A binder for this site on a GFA family protein from Rhizobium must deal with a chemically mixed surface. Methionine, leucine and proline side chains lie beside acidic and basic groups, and covering the nonpolar atoms risks stripping water from the charged ones.

The target sequence is: MEGVDEDRGSCRCGQVTLKVKSRPLMTMACHCKGCQRMTASAYSLSALFPDDCVEITGLVPVIGGMHGELRHHFCPQCLSWIFTRAEMMGPLINIRATMLDSTAELAPFIETCVAEKLPWVTVPARHSYAQFPLMEDFPKLMGEFAETCA

The starting design is a 94-residue minibinder: GDDADDAVLRALLRFPYRLLRPPMRAFLRRRGIPVDGDDLDDDVANRVVRLVIRIYDNGDDDDDVPEEEAEVLEMIRIAYRISRRQRAWRRARR

Co-folded model of the target and the binder:
């Protein structure tokens, strides 16, 4: 894969496709009950990117799973949860990591909402939060994450 | 291929603006970039990117920063360093 500076992905049916032109700024496992319900699994795995580094093509995603300011986007055909945007996130987009071809390289660096974690789940996160890290601490966490991506 | 590196830095520089708006505005105003809105618009964000690149690519650290701007400078340095690690990653995969 020499000379390739993009990563790719898609929803389950392939009708919404992704191109990503940067490394993630953070990888996260969220244990909250909402994420459990939306994924039908123990947690959601996500990777955070600058919005300008992500191209989304194909079918136009639909908004669902409404929770406050969060806008979760799904493939209109297969209902895969693909990404989330929010006003508070500004120019960042949170991609569901399993929609990316590189998922095996996207182990969670932090885990959030551990207070709601299923007791039999363990993930290899370096930092664990009962709820969420403070917003003012997040740039430093991103700096730490960047150092692991030699 | 530097558009992705600029996009990373541009996105990250909006963080200190949203979290530490008054000192970030002061920092930028001292350097000829007045900002009044709740967010950095695209044109202003691009000007800030060029400023940061000029400062840190030239090794021109700002030593005379008021104390109230120190946290903003820390966030800016983090953003710059992340952008440089992204560039190194892209070059290693070529």
């Amino acid at each position: 894969m020499e000379g390739v500076d993009e990563d790719r992905g898609s929803c389950r049916c392939g009708q919404v496709t992704l191109k990503v032109k940067s490394r993630p700024l953070m990888t996260m496992a969220c244990h909250c009950k909402g994420c459990q319900r939306m994924t039908a699994s123990a947690y959601s795995l996500s990777a955070l990117f600058p919005d300008d580094c992500v191209e989304i093509t194909g079918l136009v995603p639909v908004i669902g799973g409404m929770h406050g300011e969060l806008r979760h986007h799904f493939c209109p055909q297969c209902l895969s949860w693909i990404f989330t945007r929010a006003e508070m996130m500004g120019p960042l987009i949170n991609i569901r990591a399993t929609m990316l071809d590189s998922t095996a390289e996207l182990a969670p660096f932090i885990e959030t909402c551990v207070a709601e974690k299923l007791p039999w789940v363990t993930v290899p996160a370096r930092h664990s939060y009962a709820q969420f890290p403070l917003m003012e601490d997040f740039p430093k966490l991103m700096g730490e994450f960047a150092e692991t991506c030699a | 291929g530097d558009d992705a590196d600029d996009a990373v830095l541009r996105a990250l520089l909006r963080f200190p603006y949203r979290l530490l708006r008054p000192p970030m505005r002061a920092f930028l105003r001292r350097r000829g970039i007045p900002v009044d809105g709740d967010d950095l618009d695209d044109d202003v964000a691009n000007r800030v990117v060029r400023l940061v690149i000029r400062i840190y690519d030239n090794g021109d650290d700002d030593d005379d920063v008021p104390e109230e701007e120190a946290e903003v400078l820390e966030m800016i340095r983090i953003a710059y360093r992340i952008s440089r690690r992204q560039r190194a990653w892209r070059r290693a995969r070529r």

Every structure and binding effect described here is computed, not measured. The binder meets the target mainly through helices 1 and 4. Each step introduces mutations into the reference, meaning the best binder so far.

Step 1 combines L12Q, F15W and Q86R and scores far below the reference. Binder Leu12 and Phe15 share target Met142 within a nonpolar patch, while binder Gln86 hydrogen-bonds to the backbone of target Arg23. Added polarity or bulk may spoil this fit, but the variant cannot be placed reliably enough to tell.

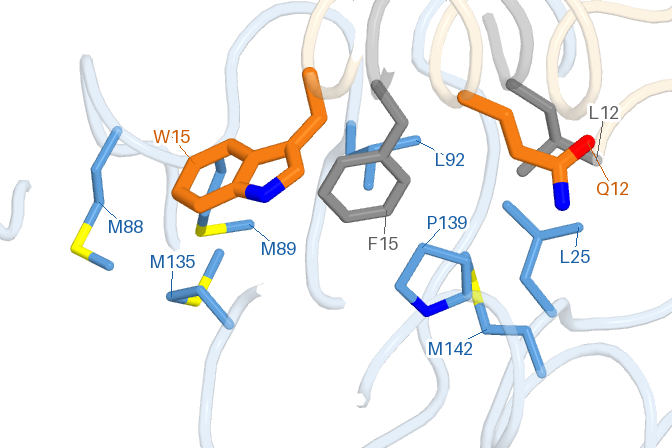
F15W and L12Q are overlaid on the earlier pose near target Leu25, Leu92 and Met142, with old side chains gray, new ones orange and target residues blue. Only one of the repeated predictions is pictured each time, with dashes for its possible hydrogen bonds; a bond that most other predictions lack is treated as absent in the text.

In step 2, L19F, I82M and R93Q bring a large predicted loss. In the reference, binder Leu19 rests against target Met135, Glu136 and Pro139, and binder Ile82 against target Met142, Gly143 and Ala146. Both replacements stay hydrophobic, so shape may matter, though no dependable complex emerges to confirm it.

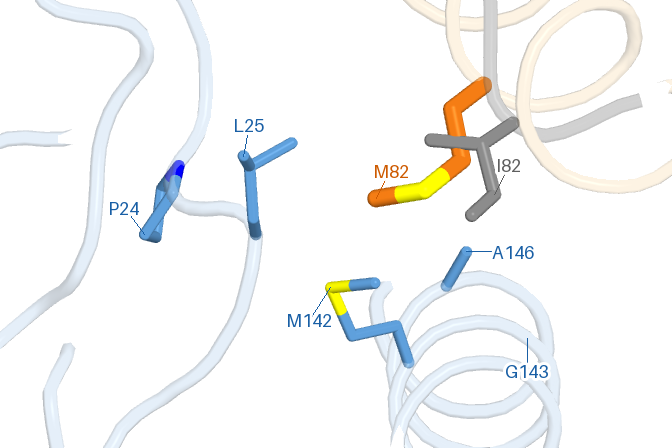
I82M is shown near target Met142, Gly143 and Ala146.

Step 3, with L19F, I78V and R85G, is disfavored by the calculation. Binder Phe19 retains only target Met135 among the leucine's partners, Val78 remains peripheral, and Gly85 gives up a salt bridge to target Glu147. Glycine also tends to destabilize helices, which may add to the cost.

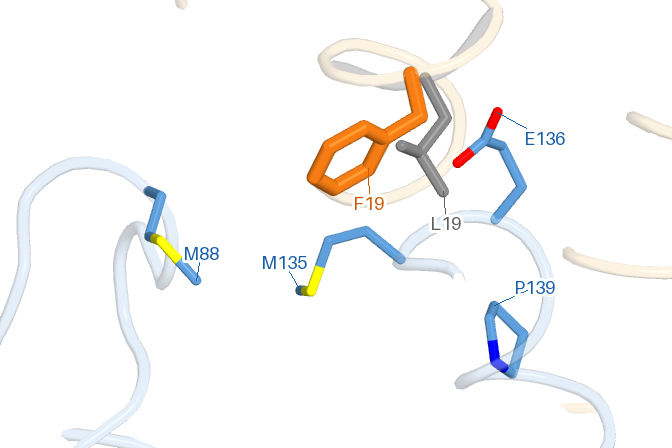
L19F is shown beside target Met135, Glu136 and Pro139.

With R14E, E74K and R90Y in step 4, predicted affinity falls steeply. Binder Arg14 originally lies against target Pro91, while binder Glu74 and Arg90 graze target Lys140 and Lys21, respectively. The variant's placement is uncertain, but the charge reversals are plausible causes, since one would bring lysine near lysine.

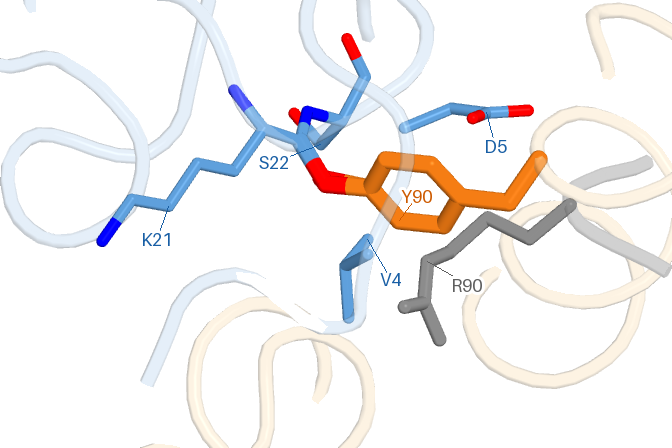
R90Y appears with target Val4, Asp5, Lys21 and Ser22.

Step 5 introduces A4I, I78N and I82Y and is far inferior by the score. No clear binding mode remains. Binder Ile82 sits over target Gly143, where the helices presumably approach closely, so tyrosine may be too large, although its effect is not isolated.

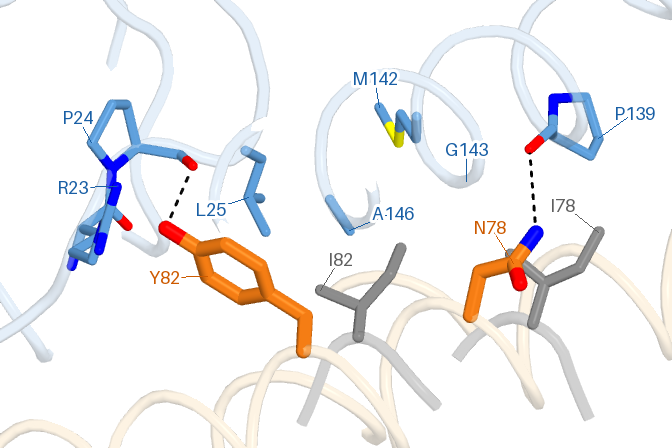
I82Y and I78N appear near target Pro139, Met142 and Gly143.

The calculation strongly disfavors A4Q, V8N and R14K in step 6. Binder Ala4, Val8 and Arg14 normally touch target Lys21, Pro50 and Pro91, respectively. An amide would be a poor substitute for valine against a proline ring, though the new geometry is unresolved.

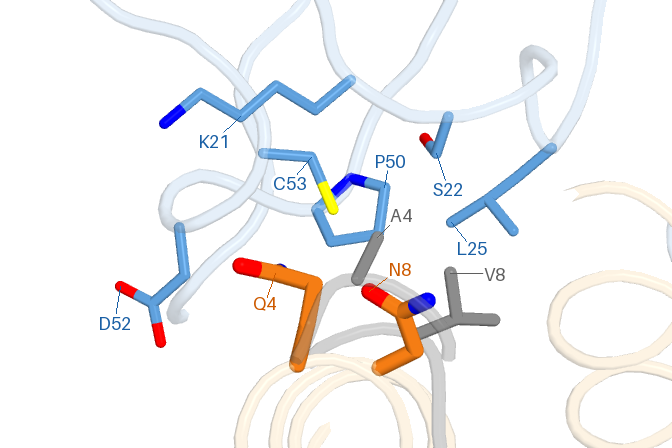
V8N and A4Q are drawn with target Lys21, Pro50 and Asp52.

Step 7 makes E74D, R93L and R94A, for a predicted loss. Binder Leu93 settles against target Gly3 and Val4, but positions 74 and 94 lose their glancing contacts with target Lys140 and Glu2. The new packing may not repay the weakened attraction between opposite charges.

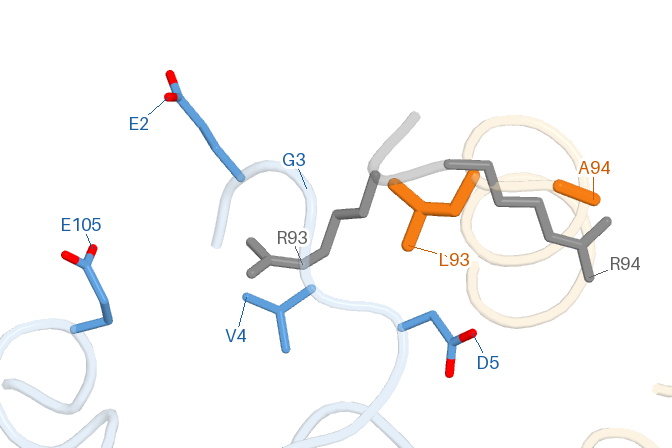
R93L and R94A are shown with target Glu2, Gly3 and Val4.

In step 8, A11L, L12K and R18Y score far below the reference. The complex is poorly defined, but lysine would put a charge where binder Leu12 meets target Leu25 and Met142. As in step 1, the result is consistent with a nonpolar requirement at position 12.

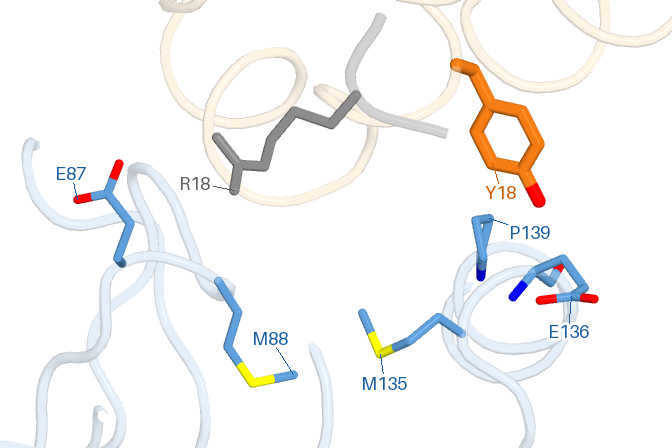
R18Y is overlaid on the earlier pose near target Glu87 and Met88.

Step 9, comprising R21P, D63E and R85K, is favored by the calculation, and all three mutations enter the reference. Binder Lys85 preserves the arginine's salt bridge to target Glu147, while positions 21 and 63 have no lasting target contact before or after. Elsewhere, binder Arg18 pairs with target Glu87, binder Ala11 reaches target Pro91, and binder Phe15 exchanges target Pro139 for Met89. Helix 1 may be seated better, but no single mutation can be credited.

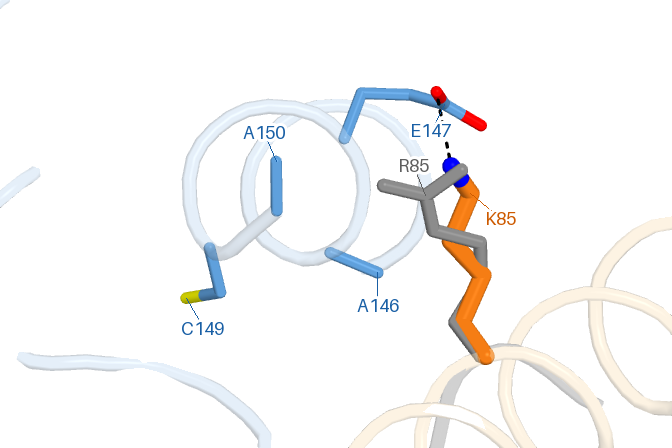
R85K is drawn beside target Ala146 and Glu147.

A4L, R81L and R93L produce a large predicted loss in step 10. Leucine cannot reproduce the salt bridge from binder Arg81 to target Glu147, and it also replaces binder Arg93 against target Val4. Losing the charge pair is a reasonable explanation, though there is no trustworthy pose to check.

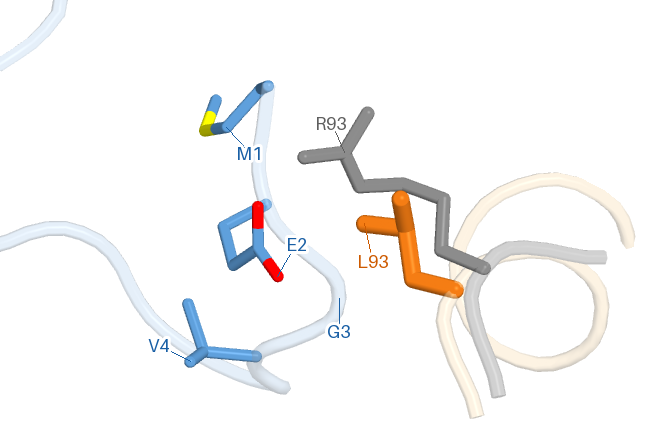
R93L appears beside target Met1 through Val4.

Step 11 carries F15L, E74Q and R81H, and predicted affinity drops sharply. In the reference, binder Phe15 spans target Met89, Leu92, Met135, Phe138 and Met142, while binder Glu74 and Arg81 pair with target Lys140 and Glu147. The variant, which docks without certainty, probably sacrifices both hydrophobic coverage and charge pairing.

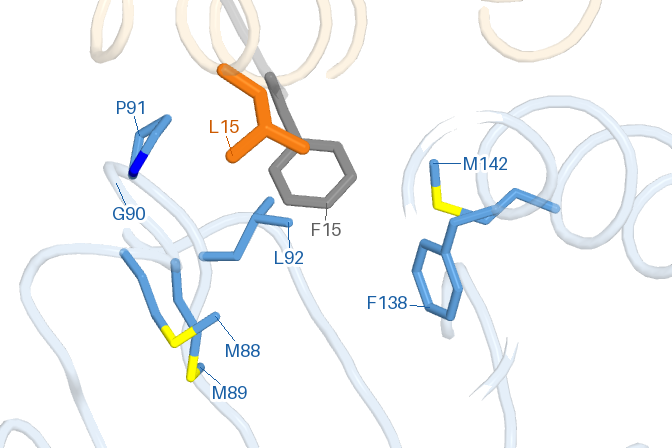
F15L is shown among target Met89, Leu92, Phe138 and Met142.

In step 12, A7R, F15N and E74Q are strongly disfavored by the calculation. Again no reliable complex results. Small, polar asparagine seems ill suited to the patch that binder Phe15 covers, and neutral Gln74 cannot form the salt bridge with target Lys140.

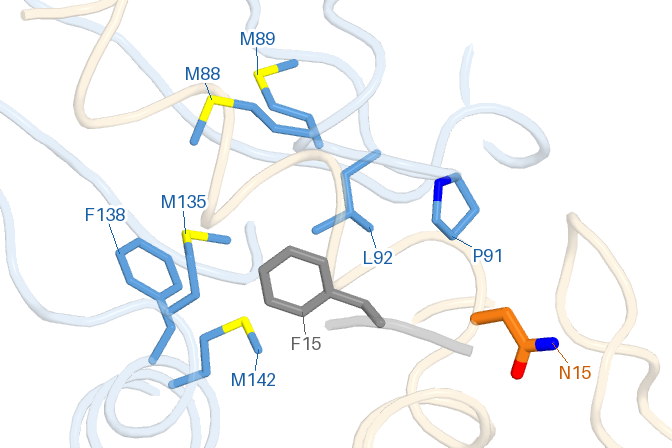
F15N is overlaid on the earlier pose among target Leu92, Met135 and Phe138.

Step 13 joins A11N, R81L and R94S and scores far below the reference. Binder Asn11 keeps target Pro50 and Pro91 and adds a hydrogen bond to target Asp52. However, binder Leu81 touches target Glu147 without pairing its charge, and binder Phe15 loses target Met89, Met135 and Phe138. The added hydrogen bond apparently cannot offset these losses.

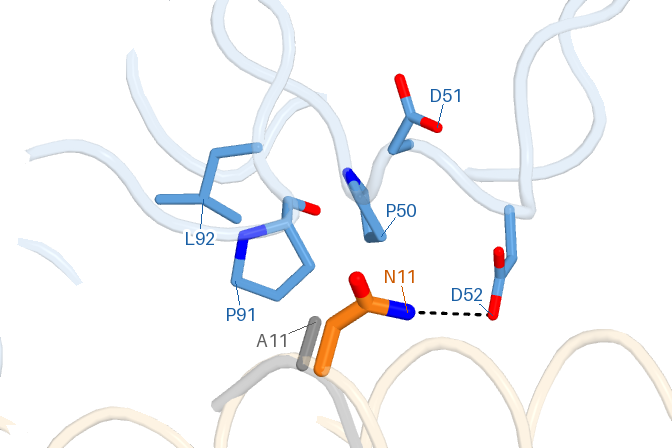
A11N is drawn with target Pro50, Asp52 and Pro91.

With P16I, P22R and I53F in step 14, predicted affinity rises, and this variant becomes the reference. None of the new side chains steadily touches the target, although binder Pro16 did meet target Pro139. Binder Phe15 now regains that proline, and binder Arg18 and Leu19 gain target Gly90 and Met135, while binder Ile82 loses target Ala146. Removing prolines may let the helices settle differently, but the contacts do not establish the cause.

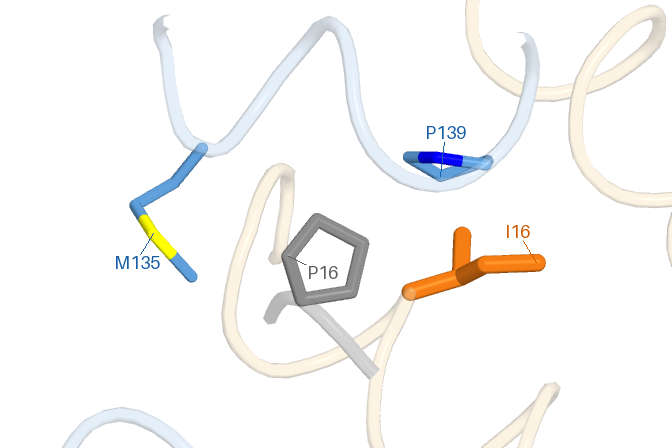
P16I appears near target Met135 and Pro139.

Step 15, with Y17F, M75Q and Q86H, is inferior by the score. Binder position 17 stays off the interface, and Gln75 trades packing against target Glu136 for a hydrogen bond to its backbone. Binder His86 keeps target Ser22 but loses both packing and the backbone hydrogen bond at target Arg23.

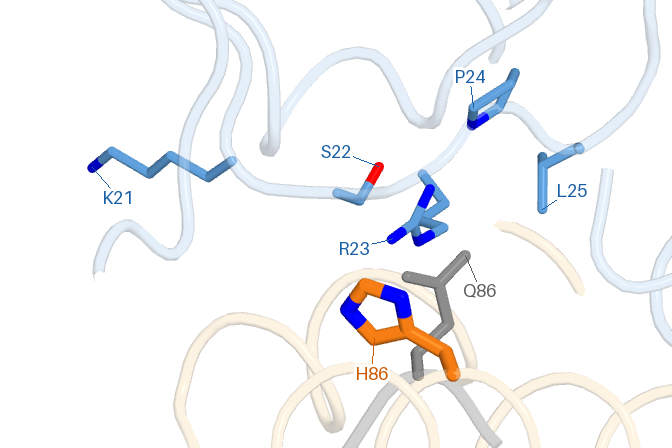
Q86H is shown beside target Ser22 and Arg23.

In step 16, D43E, M75Q and Q86H give a predicted loss. Binder position 43 makes no steady contact, and Gln75 retains only target Pro139. As in step 15, binder His86 loses target Arg23 and binder Arg93 loses target Val4. The repetition implicates the shared mutations without separating them; a rigid imidazole may not reach the backbone as glutamine does.

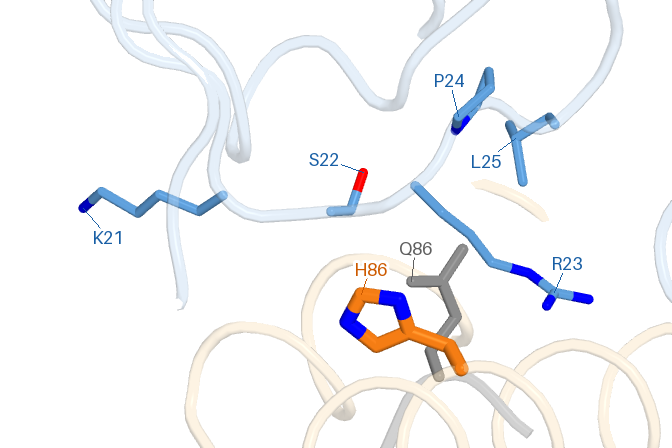
Q86H is drawn along target Lys21 through Leu25.

Step 17 applies A7L, R10A and L19E and scores below the reference. Binder Leu7 gains packing against target Asp52 and Cys53, and binder Arg14 takes over Arg10's salt bridge to that aspartate. Yet binder Glu19 leaves target Pro139 and only brushes Met135, and binder Phe15 loses target Met142. A carboxylate probably suits this nonpolar surface poorly.

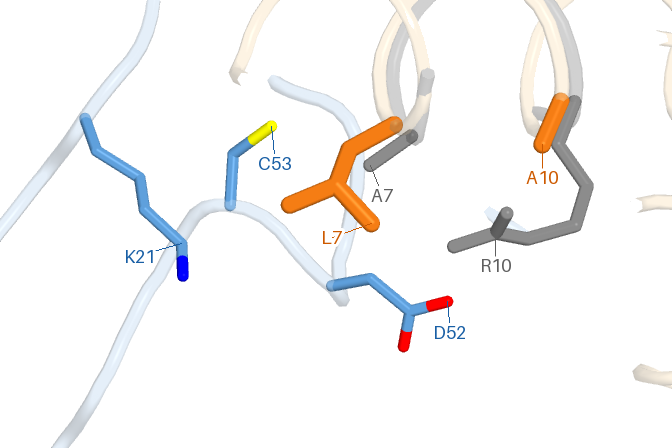
A7L and R10A appear with target Lys21, Asp52 and Cys53.

The best design is therefore that of step 14, carrying P16I, R21P, P22R, I53F, D63E and R85K. It scores far above the start, and its interface is predicted with confidence.

Its sequence is: GDDADDAVLRALLRFIYRLLPRPMRAFLRRRGIPVDGDDLDDDVANRVVRLVFRIYDNGDDDEDVPEEEAEVLEMIRIAYRISRKQRAWRRARR

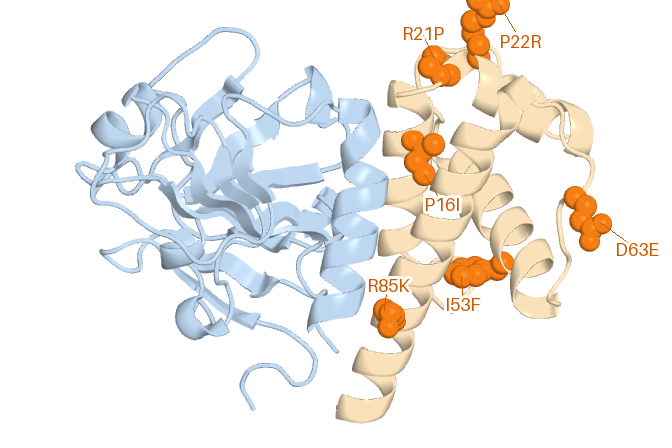
The final complex shows the target in pale blue and the binder in pale orange, with side chains that differ from the start as orange spheres.

The predictions favor a hydrophobic center on binder helix 1: aromatic Phe15 against target Leu92, Met135, Phe138, Pro139 and Met142, flanked by the binder's aliphatic Val8, Ala11, Leu12 and Leu19. On helix 4, binder Met75, Ile78 and Ile82 continue the nonpolar face along the target helix. Around this center, they favor positive side chains at binder positions 10 and 85 for target Asp52 and Glu147, with binder Arg18 and Gln86 hydrogen-bonding to the backbone of target Glu87 and Arg23.

Because mutations come in groups, these preferences are inferences. The calculation disfavors variants that put polar groups on the nonpolar face, reshape binder positions 15, 19 or 82, or replace binder Glu74, Arg81 or Gln86. Both predicted gains keep the central side chains and mostly alter residues outside the interface, which suggests that the scaffold presenting them also deserves attention.